The binder covers a largely hydrophobic surface on a DUF3833 family protein from Sphingomonadales. One part is a loop bearing valines and a leucine, the other is a strand region rich in valine, and each includes a lysine.

Target sequence: MRPHGALQRWVGMRLLFSMSLILVAGCAGTPRLPAADVEAAAFPAIRFFEGRTEGSGRLKVVLKAPVPVTVQSLGRVAGDGSILLTQRIREGAKPERTREWQIREIAPGRYSGALTDAVGPVTGEARGNRLRFAYRMRSGLDVEQWLTLARDGRSADNVLVVRKFGVTVATLQETIRKVG

Starting minibinder, 73 residues: SDDEDILLEGKVKYNGKTGRLVVRKLSKKKYIFSLIDEKGETISSVEFKNIKSEKMLKLFFEVYKEVIEEFMN

The predicted pose of the binder on its target:
Amino acid sequence: MRPHGALQRWVGMRLLFSMSLILVAGCAGTPRLPAADVEAAAFPAIRFFEGRTEGSGRLKVVLKAPVPVTVQSLGRVAGDGSILLTQRIREGAKPERTREWQIREIAPGRYSGALTDAVGPVTGEARGNRLRFAYRMRSGLDVEQWLTLARDGRSADNVLVVRKFGVTVATLQETIRKVG
Amino acid sequence: SDDEDILLEGKVKYNGKTGRLVVRKLSKKKYIFSLIDEKGETISSVEFKNIKSEKMLKLFFEVYKEVIEEFMN
């Protein structure tokens, strides 16, 4: 079950993209993560994304100027407890794009699912207020996202890193907020 | 600005135009990757620290050629 045809174009669309950290410069440029609280209750990923959330941040692709990114998301919990998350993504001046996630909790704080144009499963783990997602895109890009929940439980910082053969090629830093 | 310090160089396509990706050594384990337009002007650059081997440097060079062609066209 492998999508075809658009691998190179899909990579160019950067559904895998991430926002730059001012200090990120390459192989040693791991984005800074907010401090984690591993003693906090596990990041409640499905409840956090249920309903409407909005992300705002900046994408830094190596050798390109950073660009703003906004993400409008709608999450709906299905009868089996999984979440279907539709995202509308605006990156700089590019036309709006959509992306869909399907995520379920397979054990306390452990998640599995699917994402548009990903190869194999999306995996997720929550420990304290930190949630990590990891997945691989058909182009061979590896994506890792680190979400850190704010103390009020209504916003999270997301640091996303895109790598190819272990080399960081793009980063995203965004703040995601529940709306309403 | 002289080609004397260039360690790696290759043609890349960006925004439908031909450019050059060039690698120079700045100091021990510190390198600069520059995207240069057809008129010789630097469009963008990024520094990397702690590249520990020539094999790693070549890997970065090849990956960033791909990034330019995938993300800047």
């Amino acid at each position: 079950m492998r999508p075809h045809g658009a691998l190179q174009r899909w990579v160019g669309m950067r559904l895998l993209f991430s926002m730059s950290l001012i200090l990120v410069a390459g192989c040693a440029g791991t984005p800074r993560l907010p401090a984690a609280d591993v003693e906090a209750a596990a990041f409640p990923a499905i409840r956090f994304f249920e309903g409407r959330t909005e992300g705002s941040g900046r994408l830094k692709v190596v050798l390109k100027a950073p660009v703003p990114v906004t993400v409008q998301s709608l999450g709906r919990v299905a009868g089996d407890g999984s979440i279907l998350l539709t995202q509308r993504i605006r990156e700089g001046a590019k036309p709006e794009r959509t992306r869909e996630w399907q995520i379920r909790e397979i054990a306390p704080g452990r998640y599995s699912g699917a994402l548009t144009d990903a190869v194999g499963p999306v995996t997720g783990e929550a420990r304290g207020n930190r949630l990590r997602f990891a997945y691989r895109m058909r182009s061979g890009l590896d994506v890792e996202q680190w979400l850190t929940l704010a103390r009020d439980g209504r916003s999270a910082d997301n640091v996303l890193v895109v790598r190819k053969f272990g080399v960081t090629v793009a980063t995203l830093q965004e703040t995601i907020r529940k709306v309403g | 600005s002289d080609d004397e310090d260039i360690l790696l160089e290759g043609k890349v396509k960006y925004n439908g135009k031909t450019g050059r990706l060039v690698v120079r050594k700045l100091s021990k384990k510190k390198y600069i990757f520059s995207l240069i337009d057809e008129k010789g002007e630097t469009i963008s650059s990024v520094e990397f620290k702690n590249i520990k081997s020539e094999k790693m440097l070549k890997l970065f060079f090849e990956v960033y050629k791909e990034v330019i062609e995938e993300f800047m066209n």

The binder meets this surface mainly with its fourth strand and its helix. All structures and outcomes here are computational predictions of the interface, not measurements. Each design makes changes to the template, which is the best binder so far.

## Design 1: positions 64 and 72

Next to the template, the variant with Tyr64→Ser and Met72→Trp is predicted to bind worse. In the template, helix residue Tyr64 lies against target Val62, Val167 and Val169 and hydrogen-bonds to the backbone of target Thr168. Met72, in the loop after the helix, rests on target Lys64. The variant has no reliable modelled placement. Serine may be too small to cover the valines, but either change could be responsible.

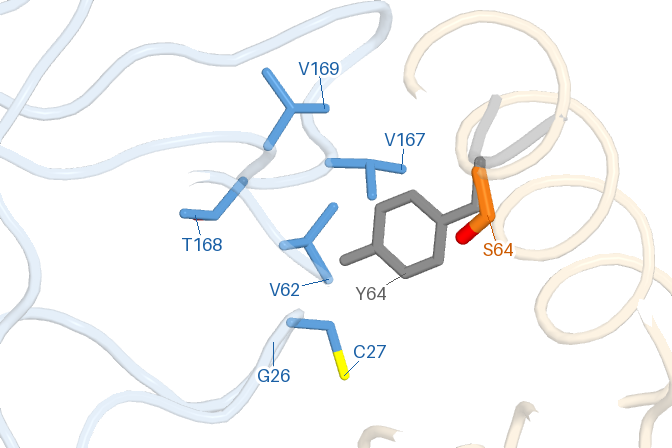
Tyr64→Ser overlaid on the template pose near target Val62, Val167 and Thr168, with the old side chain gray, the new one orange and target residues blue. Here and below, any dashes link polar atoms that lie close in one sampled model; the description keeps to bonds found in a majority of the models.

## Design 2: positions 48, 52, 64 and 67

The binder is altered by Phe48→Val, Lys52→Tyr, Tyr64→Phe and Val67→Leu, and its predicted grip loosens greatly. Strand residue Phe48 normally touches target Cys27, helix residue Val67 meets target Val62 and Val169, and loop residue Lys52 has no steady partner. Phenylalanine lacks the hydroxyl of Tyr64, but with several changes and no trustworthy pose, the cause stays open.

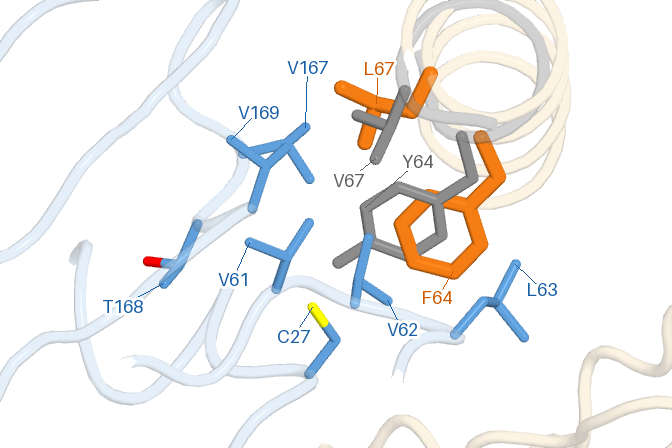
Tyr64→Phe and Val67→Leu beside target Val62, Thr168 and Val169.

## Design 3: position 64

If Tyr64→Arg is made alone, the binder is expected to bind far worse. The new contacts cannot be modelled with confidence. Arginine puts a charge where an aromatic ring covers the target's valines, and burying that charge is probably costly.

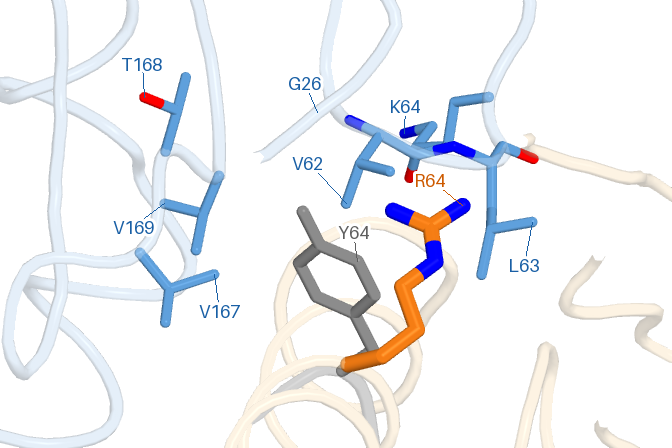
Tyr64→Arg overlaid on the template pose near target Val62, Val167 and Val169.

## Design 4: positions 21, 46, 59 and 66

For Leu21→Trp, Val46→Ile, Leu59→His and Glu66→Asp, the prediction is much weaker binding. On the template's strands, Leu21 grazes target Leu63, and Val46 sits against target Val62 and Leu63. On its helix, Leu59 meets target Val167, and Glu66 forms a salt bridge with target Lys164. Added bulk or aspartate's shorter reach might hurt, but there is no dependable pose to show it.

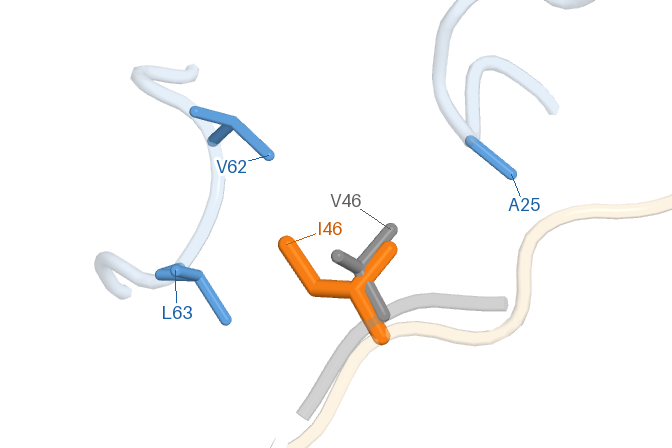
Val46→Ile overlaid on the template pose near target Val62 and Leu63.

## Design 5: position 72

Carrying Met72→His, the binder is predicted to attach far more firmly. Methionine touches only target Lys64, whereas histidine lies against target Leu63 and Lys64 and hydrogen-bonds to the backbone of target Val62. A compact ring with polar nitrogens plausibly suits a loop offering both hydrophobic surface and free backbone groups.

The pose shifts, bringing binder Val63 onto target Phe165 and binder Glu70 into a salt bridge with target Lys164. Binder Val46 and Ile68 ease away from target Val62 and Leu63, respectively. This design becomes the template.

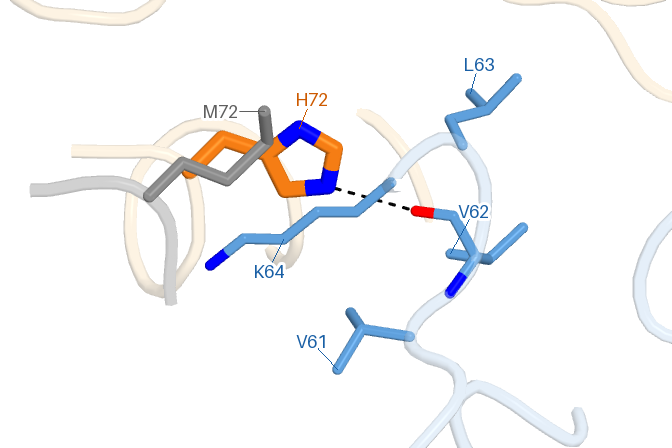
Met72→His beside target Val62, Leu63 and Lys64.

## Design 6: positions 44 and 47

Compared with the template, the Ser44→Tyr and Glu47→Trp variant has weaker computed binding. On the fourth strand, Ser44 touches target Leu63 and hydrogen-bonds to its backbone. Tyrosine spreads over target Leu63, Lys64 and Ala65 but loses that bond. Trp47 replaces an unengaged residue, touching target Ala25 and making a backbone hydrogen bond with target Gly26.

As the binder shifts, His72 gains a hydrogen bond to the target Leu63 backbone, but the contact of Val63 with target Phe165 and the Glu70 salt bridge disappear. The losses apparently outweigh the gains.

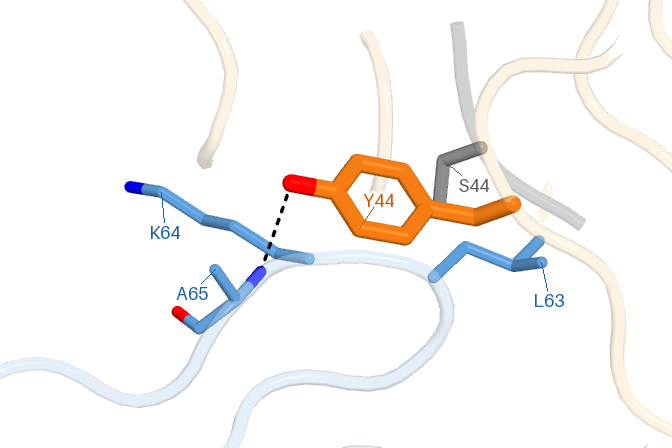
Ser44→Tyr beside target Leu63, Lys64 and Ala65.

## Design 7: positions 68 and 69

The helix takes Ile68→Val and Glu69→Asn, and the modelled grip tightens. Binder position 68 only brushes target Leu63 before and after, and position 69 has no steady contact in either form. The binder adopts a different pose, and these local contacts do not explain the gain. Both changes enter the template.

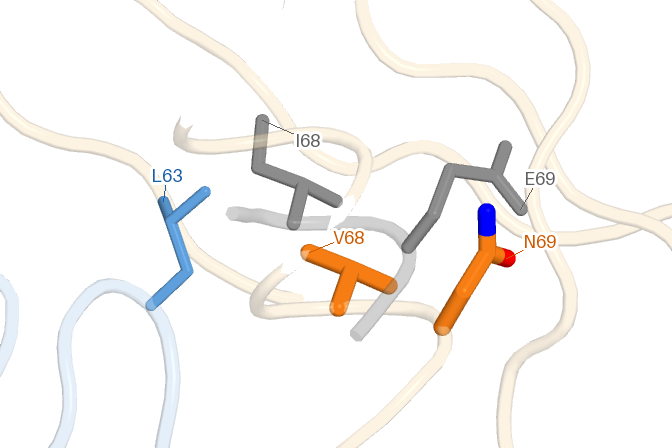
Ile68→Val and Glu69→Asn with target Leu63.

## Design 8: positions 48, 62, 64 and 72

If Phe48→Glu, Glu62→Asp, Tyr64→Arg and His72→Gly are made, predicted binding is far worse. No credible pose emerges. The changes remove the ring of Phe48, now against target Ala28, and the histidine that holds the target loop, while repeating the arginine of design 3. Each could contribute. Binder Glu62, on the helix, has no steady contact to lose.

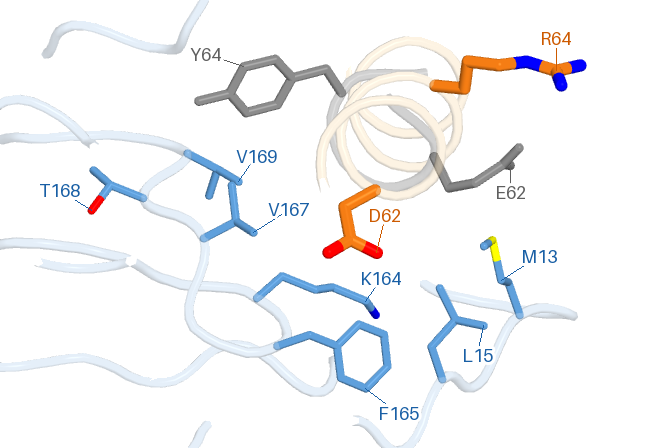
Tyr64→Arg and Glu62→Asp overlaid on the template pose near target Lys164, Phe165 and Val167.

## Design 9: positions 48, 59, 60 and 71

For Phe48→Tyr, Leu59→Phe, Phe60→Arg and Phe71→Glu, the prediction is about unchanged binding. In a different pose, Tyr48 leaves target Ala28, and helix position 71 loses its backbone hydrogen bond to target Lys64. Phe59 keeps target Val167 and adds Phe165. Helix residue Arg60 touches target Val167 as phenylalanine does, presumably through its hydrocarbon stem. Gains and losses may cancel, and the template stays.

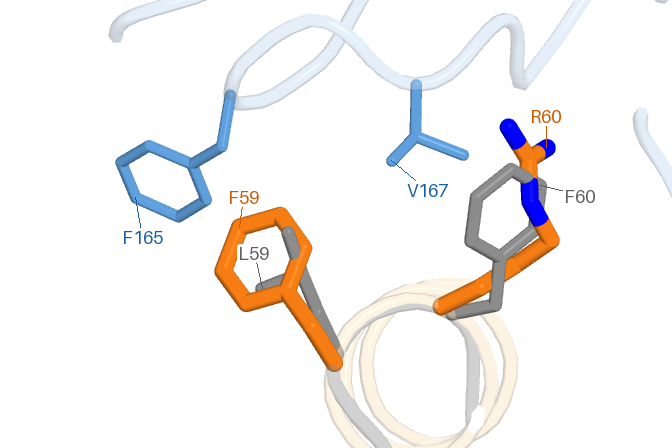
Leu59→Phe and Phe60→Arg near target Phe165 and Val167, with the template overlaid on the new pose.

## Design 10: positions 55, 64, 67 and 71

With Lys55→Ala, Tyr64→Ile, Val67→Ile and Phe71→Tyr in its helix, the binder is expected to attach more firmly. Ile64 keeps target Val62 but gives up target Val167 and the bond to Thr168, so that bond appears dispensable. Position 67 still covers target Val62 and Val169, position 71 retains its backbone bond, and position 55 remains unengaged.

A shift returns binder Val46 to target Val62 and binder Val63 to target Phe165, while binder Leu59 leaves target Val167. The isoleucines may fit the valine surface more snugly, though no change is isolated. All four are carried forward.

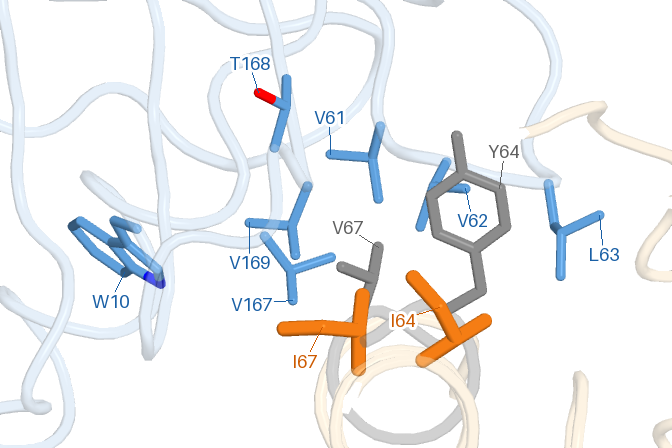
Tyr64→Ile and Val67→Ile beside target Val62, Val167 and Val169.

## Design 11: positions 60 and 63

Next to the template, the Phe60→Asp and Val63→Tyr variant is predicted to bind far worse. Asp60 keeps contact with target Val167 and adds Phe165. Tyr63 keeps target Phe165 but trades Val167 for Leu141, Lys164 and Val169, and binder Glu66 stops packing against that lysine. A carboxylate on hydrophobic surface, or a ring large enough to displace the helix, could explain the loss.

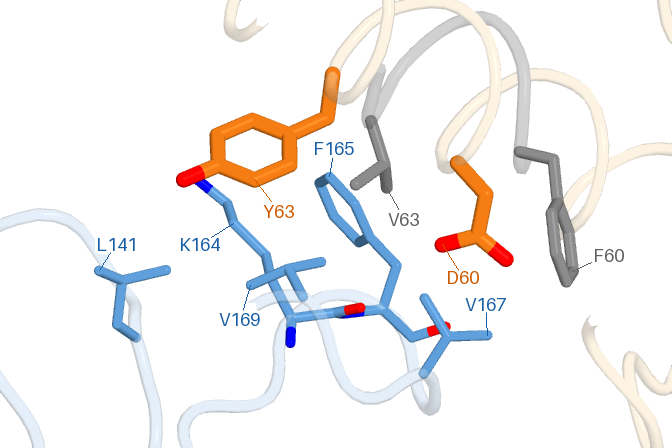
Val63→Tyr and Phe60→Asp among target Leu141, Lys164, Phe165 and Val167.

## Design 12: position 71

The binder is altered by Tyr71→Met, and its computed grip stays about the same. Methionine adds contact with target Val61 and preserves the backbone hydrogen bond to target Lys64. That bond needs no particular side chain, which may explain the tolerance. The template keeps tyrosine.

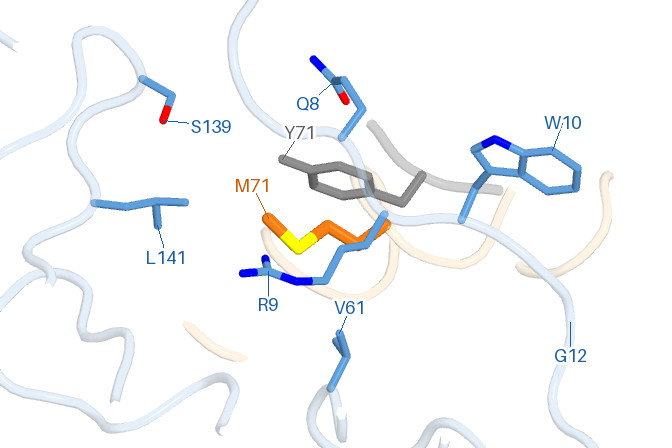
Tyr71→Met with target Trp10, Val61 and Leu141.

## Design 13: position 45

If Ser45→Pro is made, the binder is expected to bind far worse. Serine only grazes target Leu63, and proline adds faint contact with target Ile22 and Val24. In the shifted pose, binder Val63 reaches target Lys164, but binder Val46 and Ile67 both lose target Val62. Proline restricts the backbone and lacks an amide hydrogen, so it probably distorts the fourth strand.

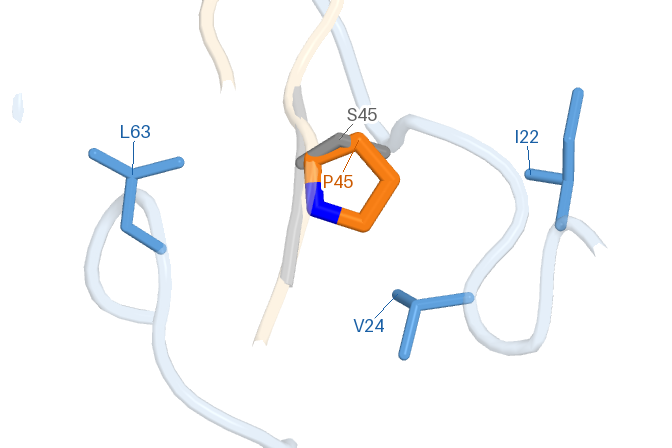
Ser45→Pro near target Ile22, Val24 and Leu63, with the template overlaid on the new pose.

## Design 14: positions 44 and 64

For Ser44→Ile and Ile64→Val, the prediction is greatly weakened binding. The variant cannot be placed reliably. Isoleucine lacks serine's hydroxyl for bonding to the target Leu63 backbone, and valine has less reach toward target Val62. Either might matter.

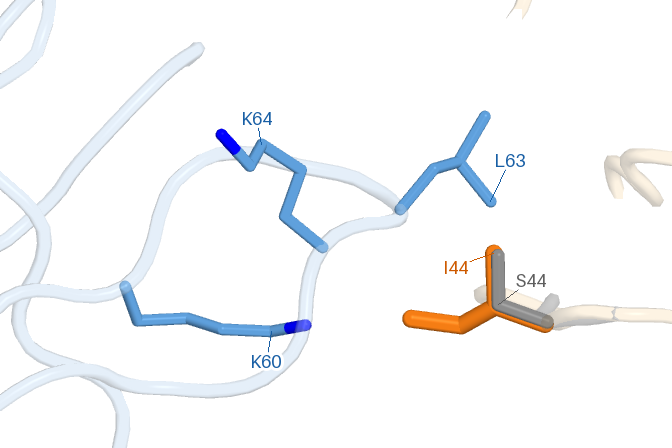
Ser44→Ile overlaid on the template pose near target Leu63 and Lys64.

## Design 15: positions 35, 48, 63 and 71

Carrying Leu35→Trp, Phe48→Leu, Val63→Trp and Tyr71→Met, the binder is predicted to attach far less firmly. Third-strand position 35 still only brushes target Leu63, Leu48 settles on target Val167, and Met71 has no steady contact. Trp63 exchanges target Phe165 and Val167 for Leu141, Lys164 and Val169.

Binder Phe60 gains target Lys164 and Phe165, but binder Glu66 loses its salt bridge and Ile67 leaves target Val62. As in design 11, bulk at binder position 63 is a possible cause, though it is never tested alone.

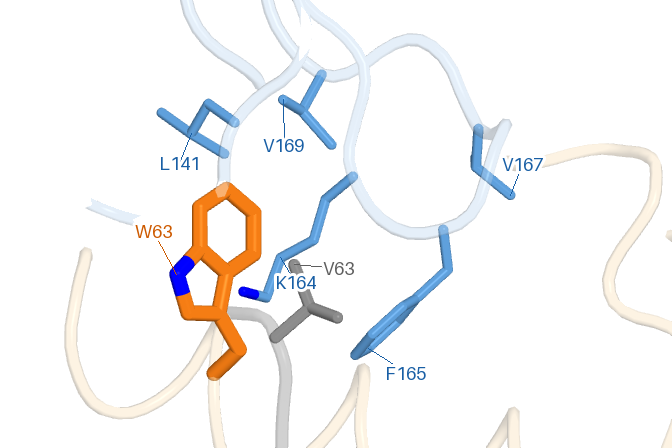
Val63→Trp among target Leu141, Lys164 and Val169.

## What the target wants

Design 10 is the best overall, with far better predicted binding than the start. It carries Lys55→Ala, Tyr64→Ile, Val67→Ile, Ile68→Val, Glu69→Asn, Phe71→Tyr and Met72→His.

Final sequence: SDDEDILLEGKVKYNGKTGRLVVRKLSKKKYIFSLIDEKGETISSVEFKNIKSEAMLKLFFEVIKEIVNEYHN

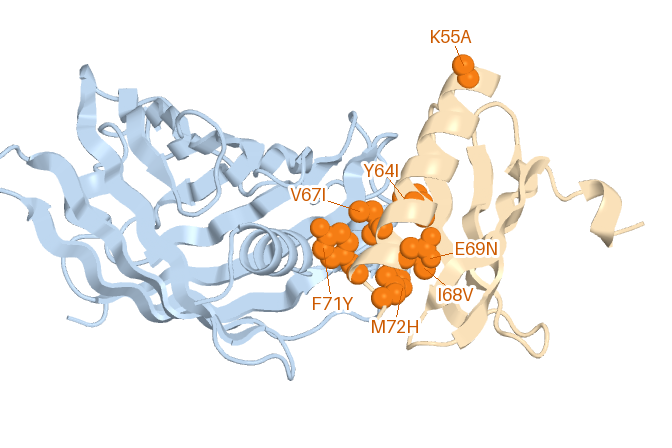
The final complex, with the target pale blue, the binder pale orange and side chains that differ from the start as orange spheres.

The predictions favor a binder that hydrogen-bonds to the backbone of the target's Val62–Lys64 loop through Ser44 and His72, the histidine being the clearest single gain. They also favor moderately sized hydrophobic residues at binder positions 46, 63, 64 and 67, which join Phe60 in covering target Val62, Leu63, Phe165, Val167 and Val169. Binder Glu66 pairs with target Lys164, and position 71 bonds through its backbone whether it holds phenylalanine, tyrosine or methionine.

The predictions disfavor arginine at binder position 64 and proline at 45. Less certainly, since the evidence comes from combined changes, they disfavor large aromatics at 63, aspartate at 60 and bulky replacements for Ser44.